Scientist: The target is the bacterial RNA-binding protein Hfq: MPFKLQETFLNTARKQRIRVSIYLVNGIRLQGRIRSFDTYTILLDDGRNQTLVFKHAITTIIPSERIEFKFLGGGEEQQGAEAGTQTAEGEIDPNAL

The starting nanobody is: EVKLVESGGGLVQPGGSLRLSCAASGSNSNLDIMGWYRQTPGKQRDLVADITSRGNPWYGDSVKGRFTISRDNTKNTVYLQMNSLKPEDTAVYYCYGESPGYKKYWGQGTQVTVSS

The predicted pose of the binder on its target:
């Protein structure tokens, strides 16, 4: 199955509640958890505040823990893991929120 | 419908230690995130530490290396071990929790005072 790195990274971080640091082109660092995202934006929640971050302003996203790409589409492994629950995880554009 | 109850606050000398506990109760008290915020008079609540149900902790810069957060999912309880306490750690400490549906829950707060 085709693998979309950005969408998989963001969705895994969101689902696992991983805190990230987002660095902006102006050097500002934002921290929080990804609440949702779409094609152009990321909604970041730091517990007190929400910030809508425009992706074009981002240089780097650093996760606080290693992102594991367990959802890479190896036929036999994914086949076994997904047999009962097929499709929702592959659709990333509308956030599961 | 989720209730958070803190305990363990008090008065301690600089360099001392305290352990805070917070138990979650109520129906569907499975919280994705549990943790602690603190507030001093005239300031906003600041994140001290939080921990996911997977056991992955995060610490604010001012407490990293001195505080340890841990969690017992079978008891729905989060703990904050506070070592090497400083007068700057004096605050009301609030237990915090967040459900899978992103509902946020706060405890009533417990006072921690660090003074000689």
């Amino acid at each position: 199955m085709p693998f979309k790195l950005q969408e998989t990274f963001l969705n895994t971080a969101r689902k696992q509640r991983i805190r990230v640091s987002i660095y902006l082109v102006n050097g500002i660092r934002l921290q929080g958890r990804i609440r949702s995202f779409d094609t152009y934006t990321i909604l970041l929640d730091d517990g007190r505040n929400q910030t809508l971050v425009f992706k074009h302003a981002i240089t780097t996203i650093i996760p606080s823990e290693r992102i594991e790409f367990k959802f890479l589409g190896g036929g036999e492994e994914q086949q076994g893991a997904e047999a009962g629950t097929q499709t929702a995880e592959g659709e990333i554009d509308p956030n599961a929120l | 419908e989720v209730k958070l109850v803190e305990s363990g606050g008090g008065l301690v000398q600089p360099g001392g230690s305290l352990r805070l506990s917070c138990a979650a109760s109520g129906s569907n008290s499975n919280l994705d995130i549990m943790g602690w915020y603190r507030q001093t008079p005239g300031k906003q609540r600041d994140l001290v530490a939080d921990i996911t149900s997977r056991g992955n902790p995060w610490y604010g810069d001012s407490v990293k290396g001195r505080f340890t957060i841990s969690r017992d999912n079978t008891k729905n309880t989060v703990y904050l071990q506070m070592n090497s306490l400083k007068p700057e750690d004096t605050a009301v400490y609030y237990c915090y929790g967040e459900s899978p549906g992103y509902k946020k829950y706060w405890g009533q707060g417990t006072q921690v005072t660090v003074s000689s």

All structures and binding effects here are computed estimates awaiting experimental confirmation.

Should Asp32Ser+Arg54His+Asn56Tyr+Tyr102Phe go into affinity maturation? Binder Asp32 salt-bridges target Arg17, Arg54 contacts target Gln16 and Glu65, Asn56 touches Glu65, and Tyr102 lies against target Arg17 and Arg35.

Colleague: No; predicted binding falls sharply, with no reliable pose. Losing salt bridges in CDR1 and CDR2 may contribute.

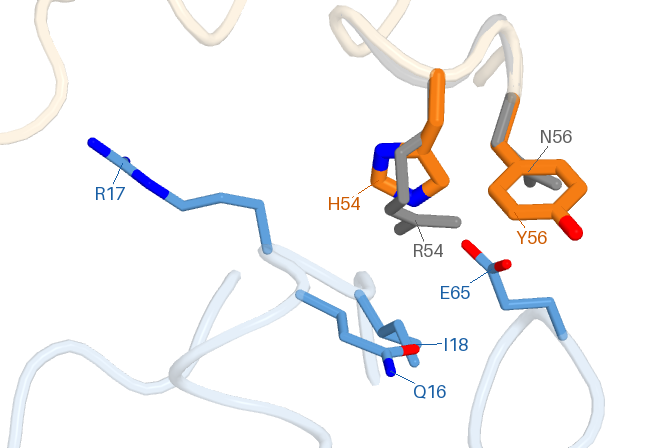
Arg54His+Asn56Tyr on the parent's pose, old side chains gray and new orange, with target Gln16, Arg17, Ile18 and Glu65 blue. Each close-up shows one of several predicted models, with close polar atoms joined by dashes; the text counts only contacts that most of the models share.

Scientist: Does Ile33Leu+Arg54Asp+Asn56Ile gain or lose affinity? Binder Ile33, in CDR1, touches target Arg17 and Arg33.

Colleague: It loses predicted affinity. Leu33 keeps only Arg33, Ile56 still meets Glu65, and Asp54 disengages, plausibly repelled by that glutamate.

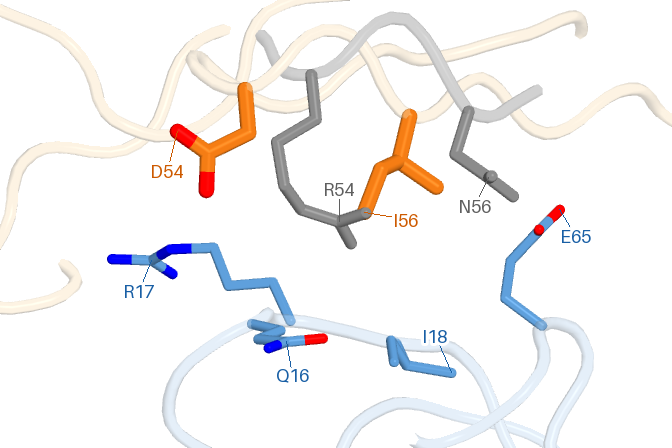
Arg54Asp+Asn56Ile beside target Gln16, Arg17, Ile18 and Glu65.

Scientist: Does Asp32Glu+Asp50Arg+Asn56Gln+Tyr102Phe improve complementarity? Binder Asp50, in CDR2, salt-bridges target Arg19 and Arg33.

Colleague: No, modelled binding worsens greatly, and placement is uncertain. Arginine at 50 would probably repel both target arginines.

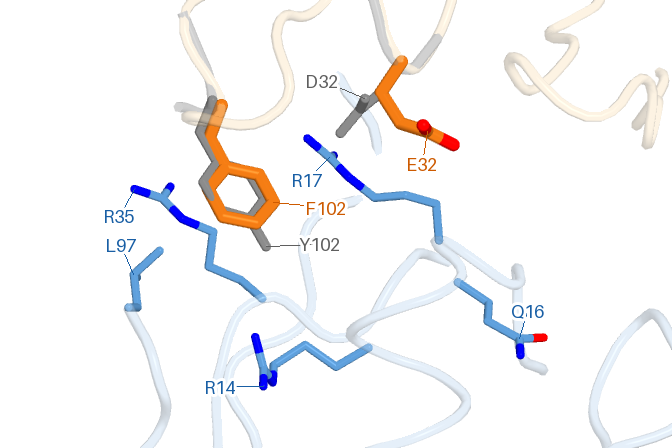
Tyr102Phe+Asp32Glu on the parent's pose, near target Arg17 and Arg35.

Scientist: Should Asp32His+Arg54Asn+Glu98Asp go forward? Binder Glu98, in CDR3, pairs with target Arg17.

Colleague: No; it seems to undermine predicted binding severely. No dependable pose emerges, perhaps because charges disappear at 32 and 54 while the acid at 98 shortens.

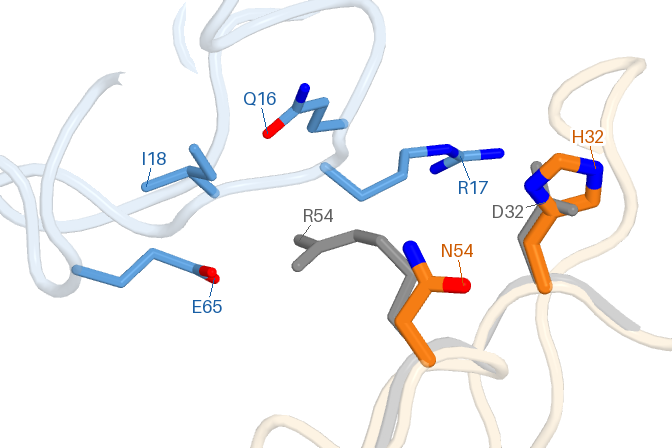
Arg54Asn+Asp32His on the parent's pose, near target Gln16, Arg17 and Glu65.

Scientist: Tell me whether Arg54Asp+Asn56Phe+Glu98Gln+Tyr102Asn gains or loses affinity. The old residues contact target Gln16, Glu65, Arg17 and Arg35.

Colleague: It loses heavily in the prediction, without a settled pose. Reversing the charge at 54 and neutralizing 98 probably sacrifices salt bridges.

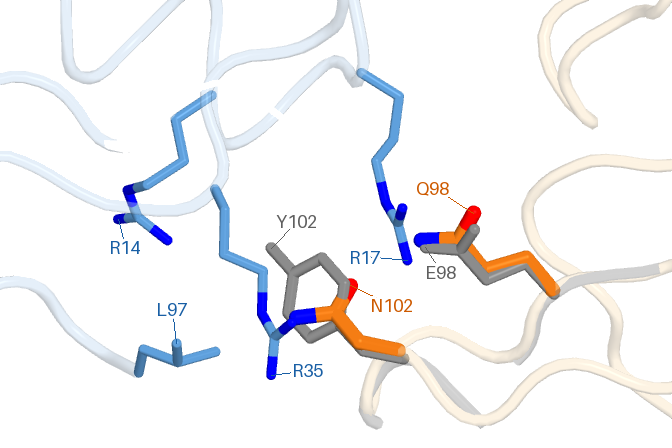
Tyr102Asn+Glu98Gln on the parent's pose, near target Arg17 and Arg35.

Scientist: Does Thr52Ile+Arg54Gly+Asn56Gly+Tyr96His improve the fit? Binder Thr52 grazes target Gln16, Arg17 and Arg33, while Tyr96 has no consistent partner.

Colleague: No, computed binding is far worse, and the pose is unresolved. The glycines remove side chains facing Glu65 and may loosen CDR2.

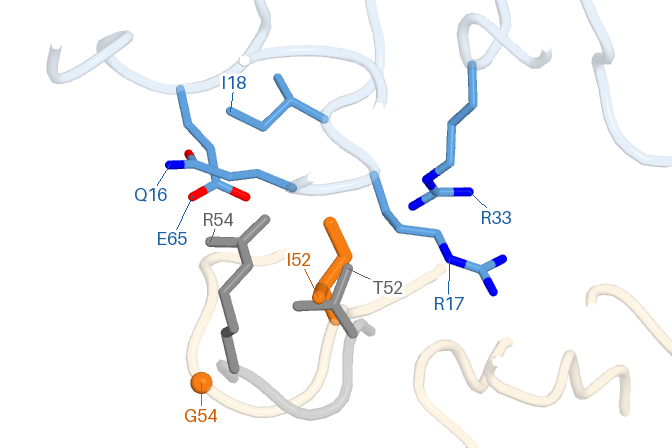
Thr52Ile+Arg54Gly beside target Gln16, Arg17, Arg33 and Glu65.

Scientist: Should Ile33Thr+Asn56Asp+Tyr96Arg be adopted? Binder Ile33 and Asn56 touch the target's arginines and Glu65, respectively.

Colleague: No; expected binding drops steeply, with no trustworthy pose. Asp56 may repel Glu65, and threonine offers less nonpolar surface.

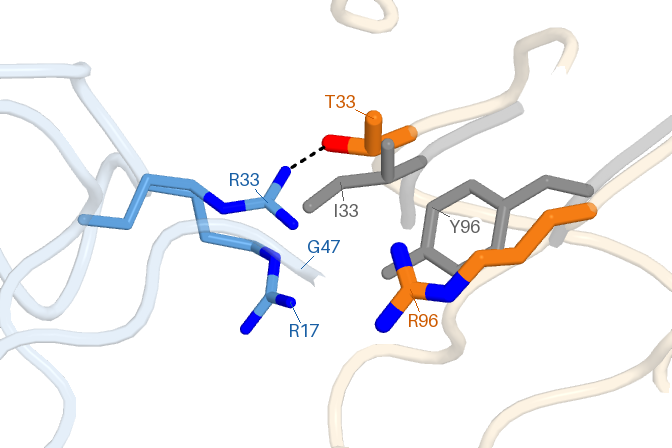
Ile33Thr+Tyr96Arg beside target Arg17, Arg33 and Gly47.

Scientist: Does Ile33Val+Pro100Asn+Tyr102Val raise or lower affinity? All the old residues meet target Arg17, Pro100 only faintly.

Colleague: It greatly lowers predicted affinity, leaving no clear pose. Losing the ring at 102 may cost packing against the target's arginines.

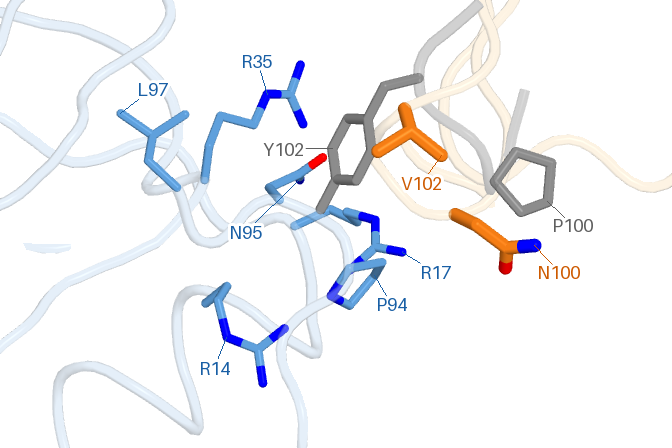
Tyr102Val+Pro100Asn beside target Arg14, Arg17 and Arg35.

Scientist: Does Asp50Asn+Asn56Phe+Tyr102Arg improve complementarity? Binder Asp50 and Tyr102 both face target arginines.

Colleague: No, modelled binding is much worse, with no convincing placement. Removing an acid and adding arginine probably suits this positive surface poorly.

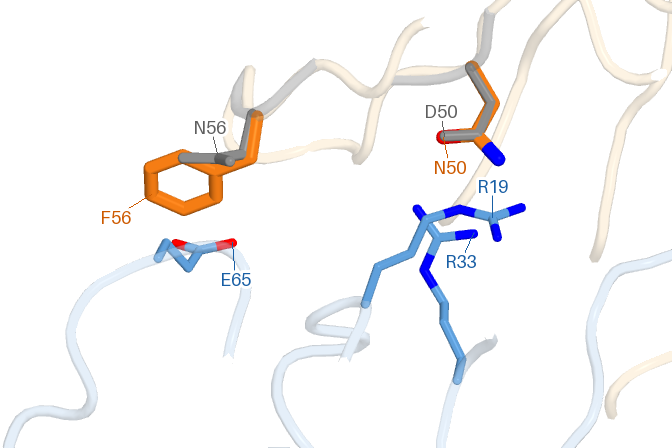
Asn56Phe+Asp50Asn on the parent's pose, near target Arg19, Arg33 and Glu65.

Scientist: Should Asp32Glu+Asn56Val+Trp58Phe+Pro100Ser go into maturation? Binder Trp58, in CDR2, rests against target Arg19, Gln31 and Ser64.

Colleague: Yes; it seems to boost predicted binding, and this design becomes the parent. Phe58 and Val56 keep their predecessors' partners, and Ser100 gains a backbone hydrogen bond to target Arg17. Glu32 touches Arg17 without a salt bridge, and binder Asp46 loses its bridge to target Arg48. The new bond may help offset those losses, though no edit is isolated.

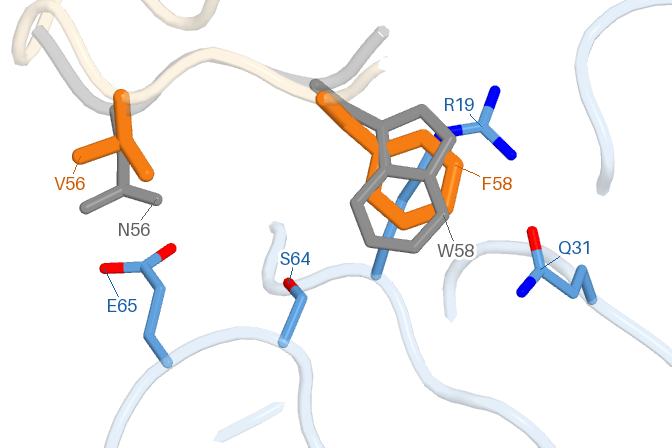
Trp58Phe+Asn56Val beside target Arg19, Gln31, Ser64 and Glu65.

Scientist: Does Arg54Asp+Val56Tyr+Tyr102Asn gain or lose affinity against this parent? Binder Arg54 bonds to target Gln16's backbone and pairs with Glu65.

Colleague: It loses computed affinity. Tyr56 still touches Glu65, and Asn102 hydrogen-bonds to target Arg17 and touches Arg35. Asp54 again disengages, suggesting that an acid is poorly suited there.

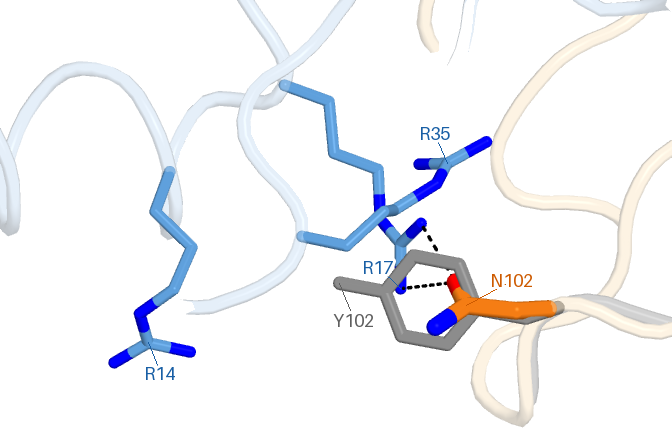
Tyr102Asn beside target Arg14, Arg17 and Arg35.

Scientist: Does Ile33Val+Arg54Lys+Phe58Leu improve the fit? Binder Ile33 now touches only target Arg33, while Phe58 covers target Arg19, Gln31 and Ser64.

Colleague: No, predicted binding worsens greatly, with no reliable pose. Charge is preserved, so the ring at 58 or arginine's hydrogen-bonding geometry at 54 may matter.

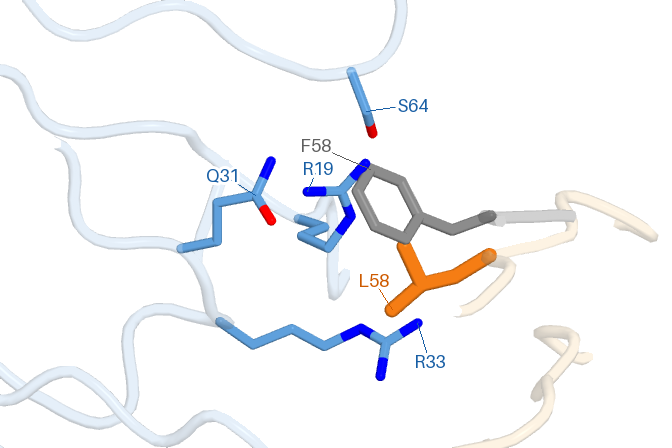
Phe58Leu beside target Arg19, Gln31, Arg33 and Ser64.

Scientist: Should Phe58Thr+Tyr96Leu+Gly101Gln+Lys104Asn go forward? Binder Tyr96 and Lys104 touch target Gly47, Lys104 salt-bridges target Asp45, and Gly101 has no lasting contact.

Colleague: No; modelled binding suffers badly. Thr58 keeps only Arg19, Leu96 loses contact, Gln101 grazes target Asn95, and Asn104 merely brushes Gly47. Lost packing and the missing Asp45 bridge probably outweigh salt bridges gained elsewhere.

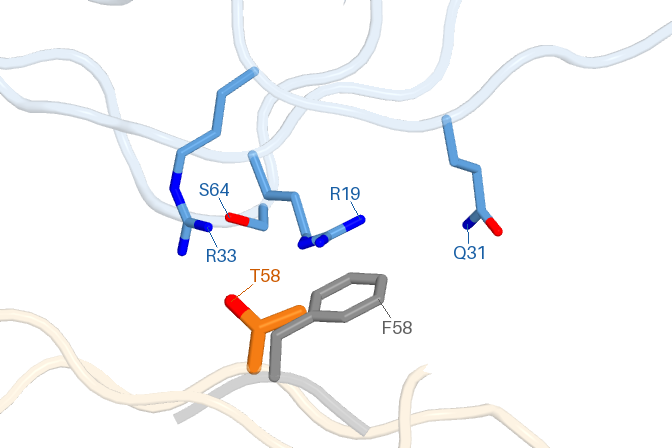
Phe58Thr beside target Arg19, Gln31, Arg33 and Ser64.

Scientist: Tell me whether Glu32Asp+Ile33Arg+Phe58Leu+Tyr102Phe gains or loses affinity. Each old residue lies against a target arginine.

Colleague: It loses a great deal of predicted affinity, and its placement is unclear. The binder's new arginine may repel target Arg33, and position 58 again lacks a ring.

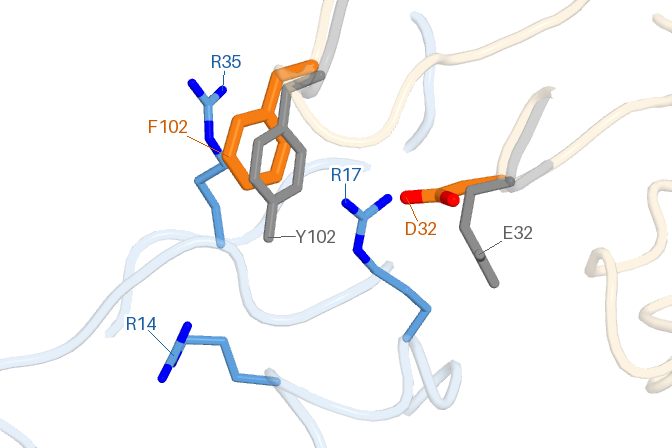
Tyr102Phe+Glu32Asp on the parent's pose, near target Arg14, Arg17 and Arg35.

Scientist: Does Ile33Leu+Thr52Val+Phe58Ile+Tyr102Phe improve complementarity? Binder Thr52 lightly brushes target Arg17 and Arg33.

Colleague: No, computed binding is far weaker, with no settled pose. Branched isoleucine may be a poor substitute for a flat ring against target Arg19.

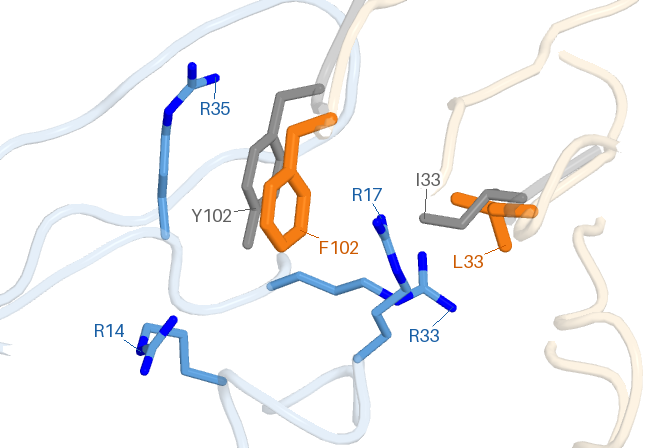
Tyr102Phe+Ile33Leu beside target Arg17, Arg33 and Arg35.

Scientist: Should Ile33Tyr+Gly101Gln+Tyr102Glu+Lys104Tyr be adopted? Binder Tyr102 lies against target Arg17 and Arg35, and Lys104 pairs with target Asp45.

Colleague: No; it seems to weaken predicted binding. Tyr33 adds contact with Arg17, Glu102 salt-bridges Arg35, Tyr104 hydrogen-bonds to Arg35 and Asp45, and Gln101 stays free. Those gains don't explain the decline, but losing the ring at 102 or the charge at 104 might.

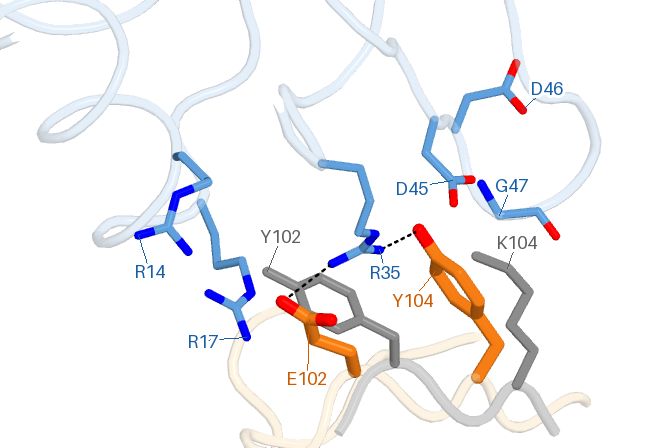
Lys104Tyr+Tyr102Glu beside target Arg17, Arg35, Asp45 and Gly47.

Scientist: Does Ile33Val+Ser99Gln+Tyr102Trp gain or lose affinity? Binder Ser99 only grazes target Arg17, which Tyr102 also touches.

Colleague: It gains predicted affinity, and the edits are kept. Val33 retains target Arg33, and Gln99 makes a backbone hydrogen bond to Arg17. Trp102 spreads across target Arg17, Arg33, Ile34, Arg35 and Asp45. Its broad ring plausibly suits the arginines' flat, charged ends, though the edits share the credit.

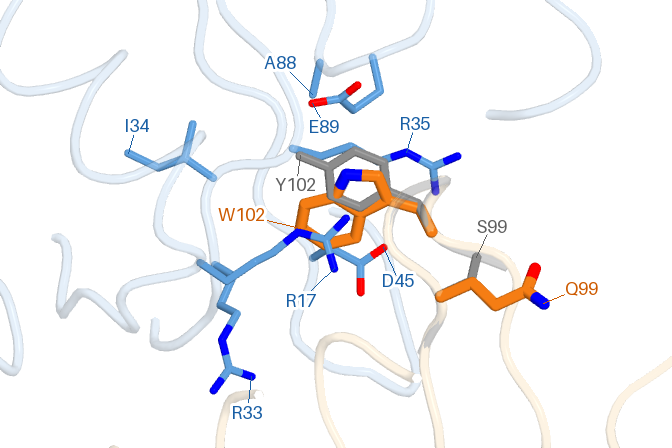
Tyr102Trp+Ser99Gln, with the old binder laid onto the new pose, near target Arg17, Arg33, Ile34, Arg35 and Asp45.

Scientist: Which design is best overall?

Colleague: This last one, carrying Asp32Glu+Ile33Val+Asn56Val+Trp58Phe+Ser99Gln+Pro100Ser+Tyr102Trp. It is predicted to bind far better than the start, with moderate confidence in its interface: EVKLVESGGGLVQPGGSLRLSCAASGSNSNLEVMGWYRQTPGKQRDLVADITSRGVPFYGDSVKGRFTISRDNTKNTVYLQMNSLKPEDTAVYYCYGEQSGWKKYWGQGTQVTVSS

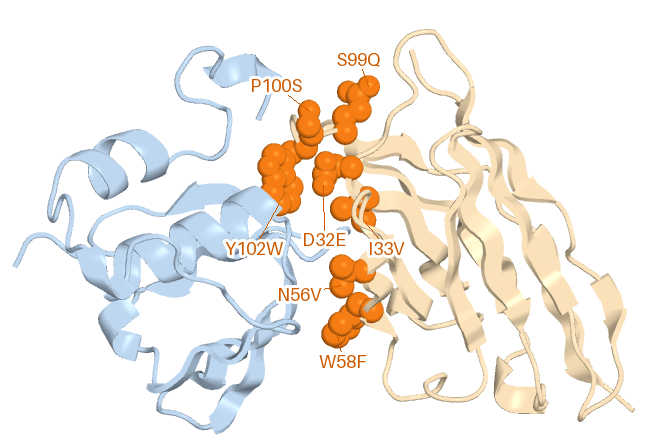
The final complex, target pale blue and binder pale orange, with side chains that differ from the start as orange spheres.

Scientist: What does this target want from a binder?

Colleague: The predictions favor acids and aromatic rings against its arginines. Binder Asp50 pairs with target Arg19 and Arg33, and Glu98 with target Arg17, while Phe58 and Trp102 supply flat packing surfaces. Binder Arg54 and Lys104 answer the target's acids, Glu65 and Asp45.

Around these, the favored binder has valines at 33 and 56, backbone hydrogen bonds from 99 and 100 to target Arg17, and framework Tyr37, Gln44 and Arg45 contacting target Arg48.

The predictions discourage an acid at 54, nonaromatic residues at 58 or 102, losing the acids at 50 or 98, and new positive charge facing the arginines. Since every design combines edits, each preference remains an inference.